Side-chain changes in a minibinder against Immunity protein 50

The target is Immunity protein 50 from Eubacterium.

Target sequence: MNTEFDLYGFDLPCGLIHDQKLSNVKVENDTIVLTFDIELYPQNYSDDTIYNQYKDFKHCDMIIEMPECSDPNLQFQTTANSKGEFKGLQLEVDDFVNVLNNASSAEFVDCYVRCGEVIIDLAVGFYDAKDDCKKYKNYTWCVINTEASKLKWNWY

Starting binder sequence: GDLSKEEVAAMTIPQLVRAADEAIRVGASERNLRLIKKVLKRKANKAPEPSPDAKVALDRLTDALREGIRQEALNQ

Every structure and every shift in binding described here is a computed prediction, not a measurement.

The starting binder is the first reference. Its Arg31 lies against target Glu68 and Cys69, forming a salt bridge with the glutamate, and its Ile69 rests on target Cys115. Is predicted binding impaired by R31F/I69R?

Result: No, it is about the same, and the reference stays. Phe31 keeps both neighbours but loses the salt bridge. Arg69 hydrogen-bonds to the Cys115 backbone and pairs with target Glu117 and Glu147, while binder Arg34 loses its bridge to Glu147. The gains and losses may cancel.

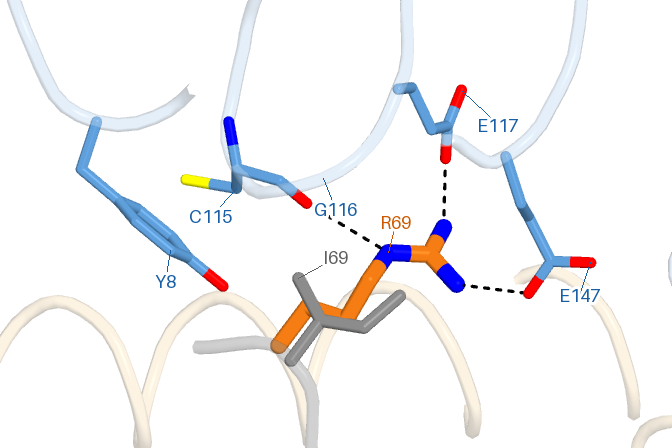
I69R beside target Tyr8, Cys115, Gly116, Glu117 and Glu147, with the old side chain gray, the new one orange and target residues blue. In every panel, a dashed line is a polar contact in that particular model; the text counts only contacts that most of the models share.

Binder Lys41, in helix 3, forms a salt bridge with target Asp71. Does the K41R mutant gain or lose affinity compared with the reference?

Result: It gains a great deal of predicted affinity and becomes the reference. Arg41 bridges both Asp71 and Glu92 of the target, although binder Arg42 gives up its own bridge to Asp71. Arginine's broad guanidinium group probably spans the two acids better than lysine's single amine.

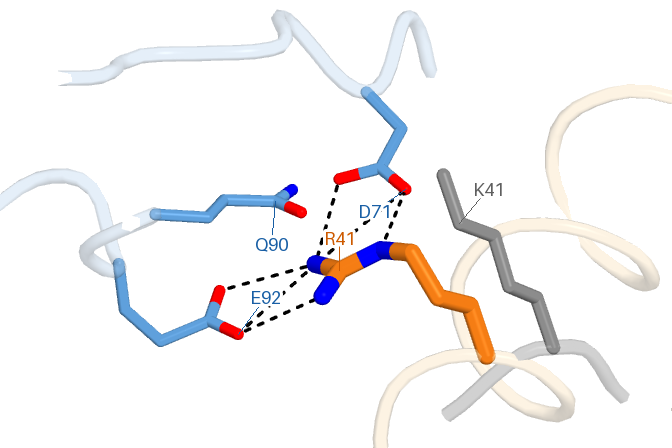
K41R with target Asp71, Gln90 and Glu92.

In helix 3, binder Arg31 pairs with target Glu68, and both it and Leu35 touch target Cys69. Would R31N/L35W make this binder worse or better?

Result: Far worse, by prediction, and the changes are dropped. The mutant cannot be placed reliably on the target, so its contacts are unknown. The lost charge, the bulky tryptophan or both could be responsible.

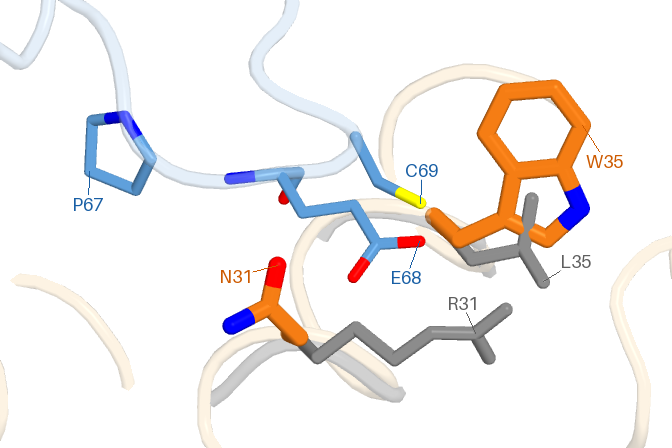
R31N/L35W laid onto the reference pose, near target Pro67, Glu68 and Cys69.

Binder Glu30 makes no lasting contact with the target, while Arg42, further along helix 3, pairs with target Glu92. Is binding impaired by E30M/R42K?

Result: Not at all; predicted binding is enhanced, and both changes join the reference. Met30 also has no stable partner, Lys42 lies against Glu92 without a salt bridge, and binder Arg66 now sits near the like charge of target Arg114. These contacts do not explain the gain, and neither change can be credited alone.

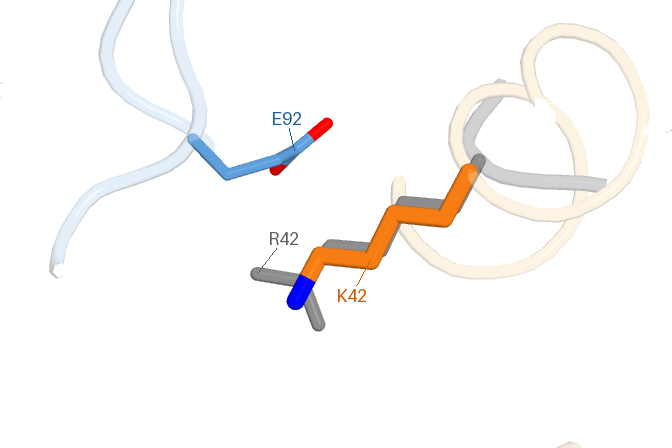
R42K next to target Glu92.

Binder Lys38, in helix 3, rests against target Cys69 and Asp71. Does K38R gain or lose affinity?

Result: Neither; predicted affinity is roughly conserved, and Lys38 stays. Arg38 keeps both contacts and adds a hydrogen bond to the backbone of target Ser70. Either long, positive side chain seems to suit this spot.

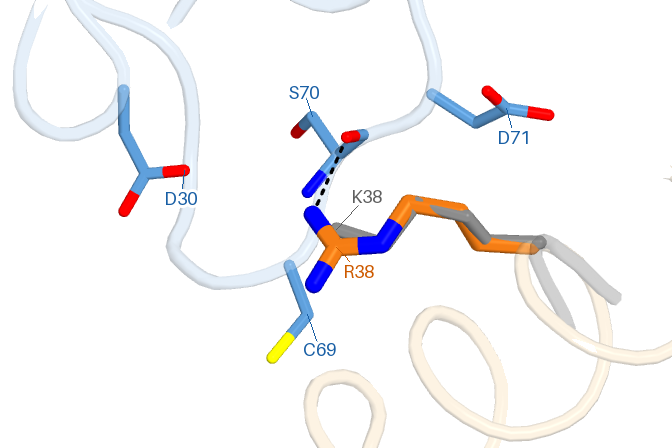
K38R among target Asp30, Cys69, Ser70 and Asp71.

Gln76, in the loop that ends the binder, only grazes target Tyr8. Would Q76F make binding worse or better?

Result: Much worse in the prediction, so Gln76 is kept. Phe76 finds no consistent partner, and the binder sits differently on the target. Losing so faint a contact hardly explains so large a drop.

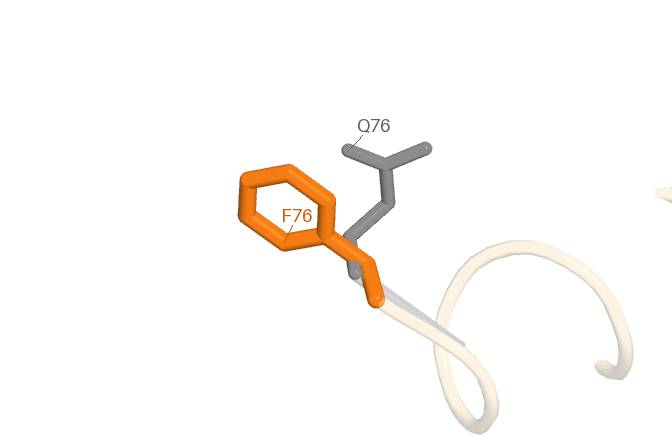
Q76F with the reference binder laid onto the mutant's pose and no target residue near enough to draw.

Binder Arg31 contacts target Glu68 and Cys69, whereas Val56, in helix 4, has no regular target contact. Is binding impaired by R31H/V56E?

Result: Yes, it is predicted to be impaired, and the reference stands. His31 loses Glu68 and only brushes Cys69, binder Lys38 also leaves Cys69, and Glu56 stays unengaged. A shorter, mostly neutral histidine is plausibly a poor substitute beside an acid, though Glu56 may contribute.

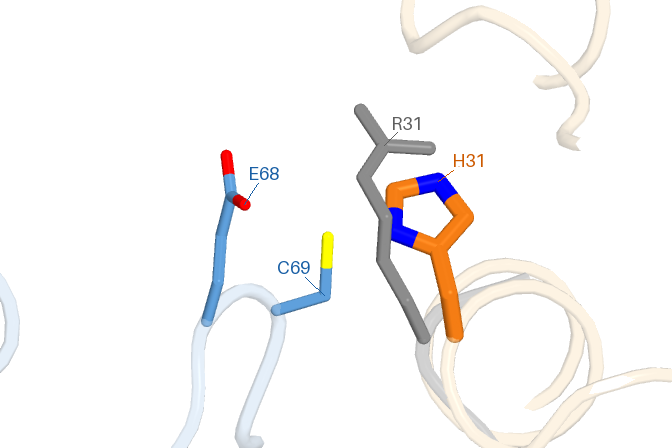
R31H beside target Glu68 and Cys69.

Binder Leu35 sits against target Cys69, and binder Gln76 lightly touches target Tyr8. Does the L35Y/Q76Y mutant gain or lose affinity?

Result: It loses much of its predicted affinity and is set aside. In an altered pose, Tyr35 touches Cys69 and hydrogen-bonds to target Glu68, while Tyr76 holds no steady contact. An aromatic residue at 76 has already fared badly alone, so Tyr35 need not be the cause.

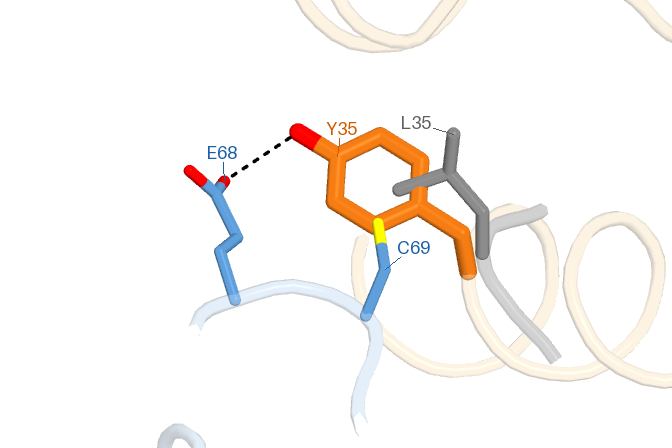
L35Y near target Glu68 and Cys69, with the reference binder laid onto the mutant's pose.

Binder Asn45, in helix 3, just reaches target Glu92. Would N45R make the binder worse or better?

Result: Neither, as modelled, and Asn45 remains. Arg45 forms a salt bridge with Glu92 and a hydrogen bond to the backbone of target Gln90. Perhaps these only repay the cost of ordering a flexible side chain and stripping away its water.

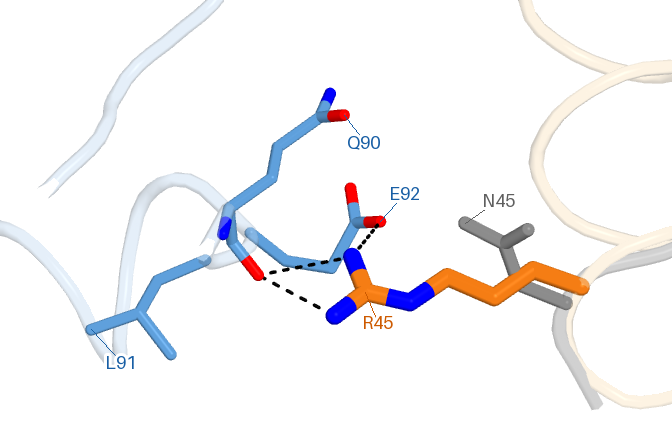
N45R with target Gln90, Leu91 and Glu92.

Is binding impaired by N45D, which replaces the same binder asparagine, at the fringe of target Glu92, with an acid?

Result: No, predicted binding is preserved, and the reference is unchanged. Asp45 puts a negative charge near Glu92, while binder Arg66 is no longer close to target Arg114. With either charge tolerated, position 45 appears to matter little.

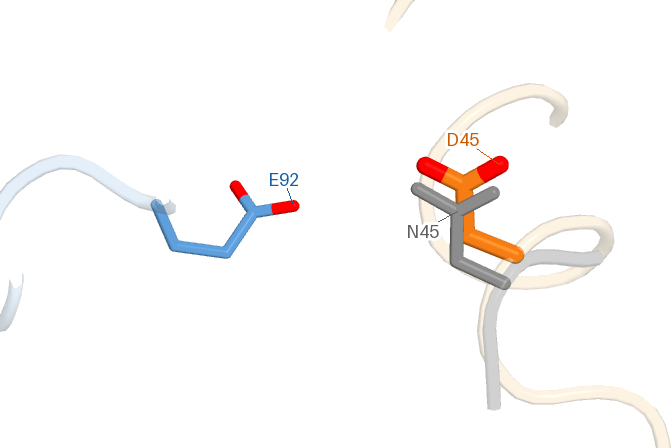
N45D next to target Glu92.

Binder Arg34, in helix 3, lies against target Pro67, Cys69 and Glu147, forming a salt bridge with the last. Does R34N gain or lose affinity?

Result: It loses heavily in computed affinity, and Arg34 is retained. Asn34 touches target Cys69 and Ser70 and hydrogen-bonds to Glu147. Binder Lys38 gains a hydrogen bond to the Cys69 backbone, and binder Ile69 reaches target Gly116. These additions apparently cannot replace arginine's charge and reach.

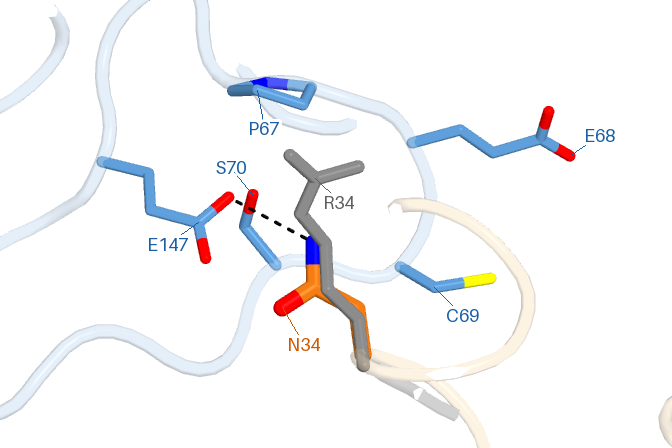
R34N among target Pro67, Glu68, Cys69, Ser70 and Glu147.

Binder Ile69, in helix 4, contacts target Cys115, Glu117 and Glu147. Would I69N make binding worse or better?

Result: Better, by prediction, and this mutant becomes the reference. Asn69 trades those contacts for a hydrogen bond to Glu147. A small, neutral amide probably suits the two acidic strand residues better than a hydrocarbon that offers them no polar partner.

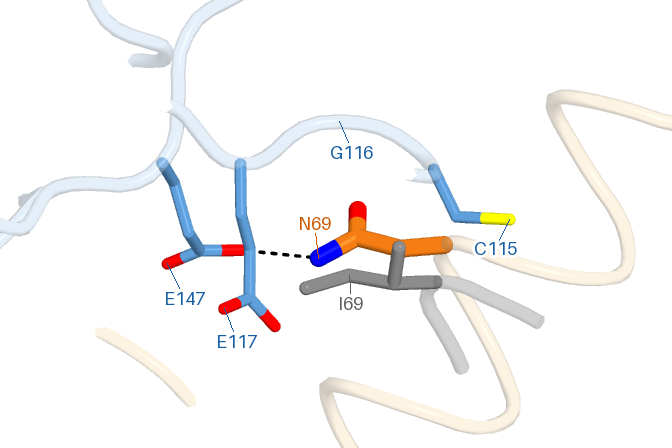
I69N with target Cys115, Gly116, Glu117 and Glu147.

Binder Arg34 pairs with target Glu147, and binder Arg66, in helix 4, pairs with target Glu117 while lying near target Arg114. Is binding impaired by R34E/R66D?

Result: Yes, severely in the prediction, and neither change is kept. No dependable arrangement of the complex emerges. Both reversals would face an acid with an acid, so repulsion is a likely cause, though their shares cannot be separated.

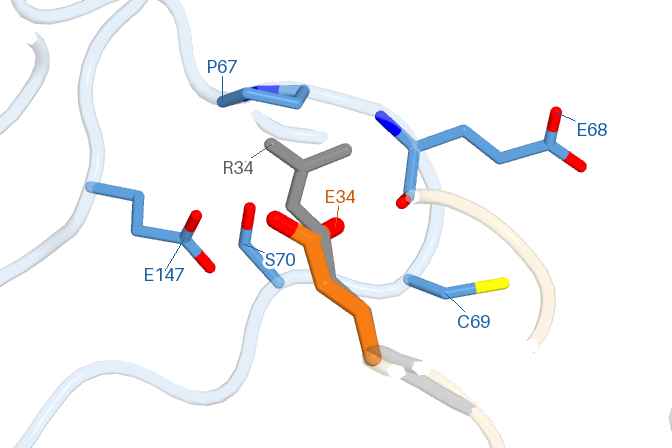
R34E laid onto the reference pose, near target Pro67, Glu68, Cys69, Ser70 and Glu147.

Binder Leu35 rests on target Cys69, and binder Leu65, in helix 4, skims target Glu147. Does L35F/L65R gain or lose affinity?

Result: It loses a great deal of predicted affinity and is discarded. Phe35 still touches Cys69, and Arg65 bridges target Glu117 and Glu147. However, binder Asn69 loses its hydrogen bond, and binder Lys38 and Ala73 leave target Cys69 and Cys115, respectively. Either larger side chain may displace contacts worth more than the new bridges.

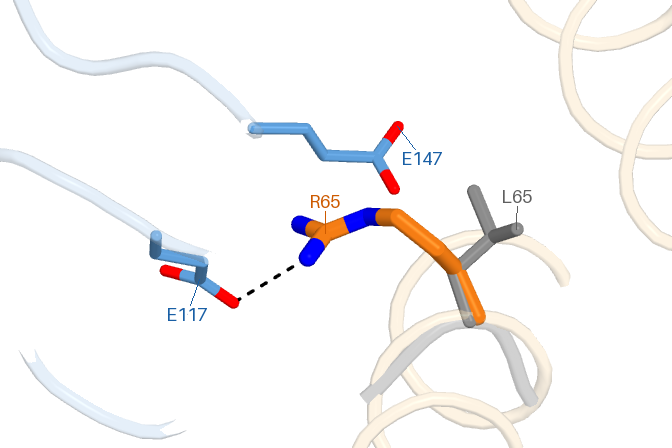
L65R beside target Glu117 and Glu147.

Binder Arg31 and Arg34 both touch target Cys69 and pair with target Glu68 and Glu147, respectively. Would R31N/R34M make the binder worse or better?

Result: Far worse, as computed, so both arginines stay. The mutant's placement is too uncertain to read contacts from. Neither replacement can form a salt bridge, which probably loosens the hold on this acidic surface.

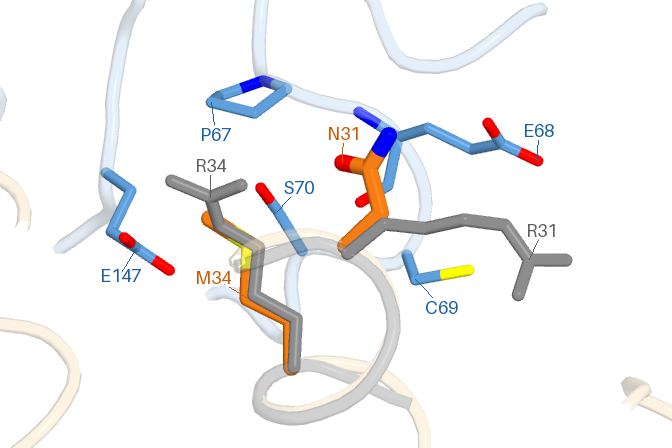
R31N/R34M laid onto the reference pose, near target Pro67, Glu68, Cys69, Ser70 and Glu147.

Binder Arg41 spans target Asp71 and Glu92. Is binding impaired by R41G?

Result: Yes, predicted binding is greatly impaired, and Arg41 remains. Gly41 keeps no stable contact. Binder Lys42 switches to a salt bridge with Glu92, and binder Lys38 slips off target Cys69. Losing the double bridge is the likely cause, and glycine may also destabilize the helix.

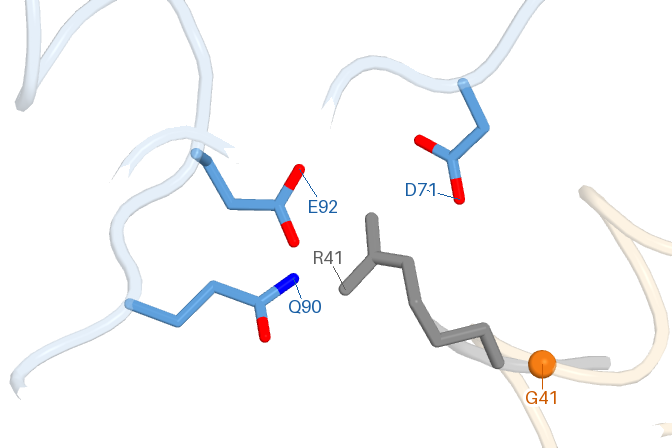
R41G with target Asp71, Gln90 and Glu92.

Binder Leu35 touches target Cys69, and binder Asn69 hydrogen-bonds to target Glu147. Does L35V/N69E gain or lose affinity?

Result: It loses predicted affinity by a wide margin and is not carried forward. Val35 still meets Cys69. Glu69 hydrogen-bonds to target Tyr8 and touches Cys115 and Gly116, but brings its charge close to Glu147. Binder Lys5 loses its salt bridge to target Glu68, and binder Arg31 and Lys38 lose some packing. Repulsion at 69, the shorter side chain at 35 or both may be responsible.

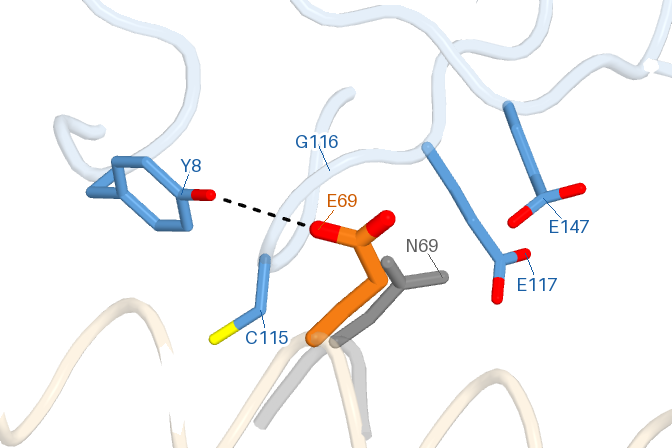
N69E among target Tyr8, Cys115, Gly116, Glu117 and Glu147.

The best design overall carries E30M/K41R/R42K/I69N. It is predicted to bind far better than the starting binder, and its interface is modelled with confidence.

Final binder sequence: GDLSKEEVAAMTIPQLVRAADEAIRVGASMRNLRLIKKVLRKKANKAPEPSPDAKVALDRLTDALREGNRQEALNQ

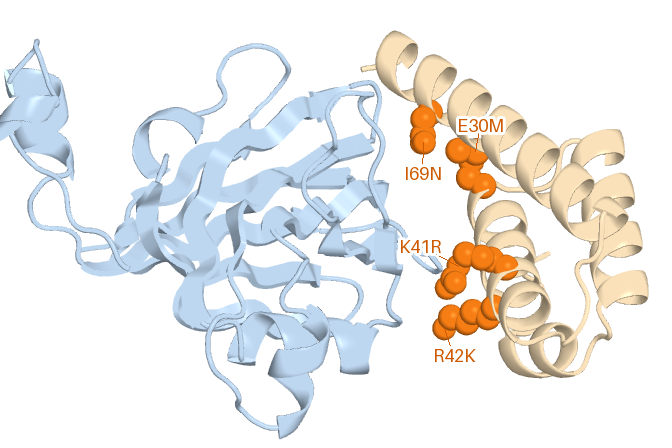
The whole final complex, with the target pale blue, the binder pale orange and the side chains that differ from the start as orange spheres.

What does this target want from a binder? The predictions favor long, positive side chains along helix 3, facing the target's acids. The clearest cases are Arg41, between target Asp71 and Glu92, and Arg34, against target Glu147. Arg31, which shares target Glu68 with binder Lys5, and Leu35, on target Cys69, also look worth keeping, though neither is ever changed alone. Binder position 38 accepts lysine or arginine, and position 45 tolerates either charge. On helix 4, the predictions favor a small, neutral hydrogen-bonding residue, Asn69, beside target Glu147, with binder Arg66 and Ala73 meeting target Glu117 and Cys115.

The predictions disfavor short, uncharged residues at binder positions 34 and 41 and an aromatic residue at 76. Less certainly, since the evidence comes from paired changes, they also disfavor aromatic bulk at 35 and acids facing target Glu117 or Glu147. Extra salt bridges do not guarantee better predicted binding, particularly when existing contacts are lost along the way.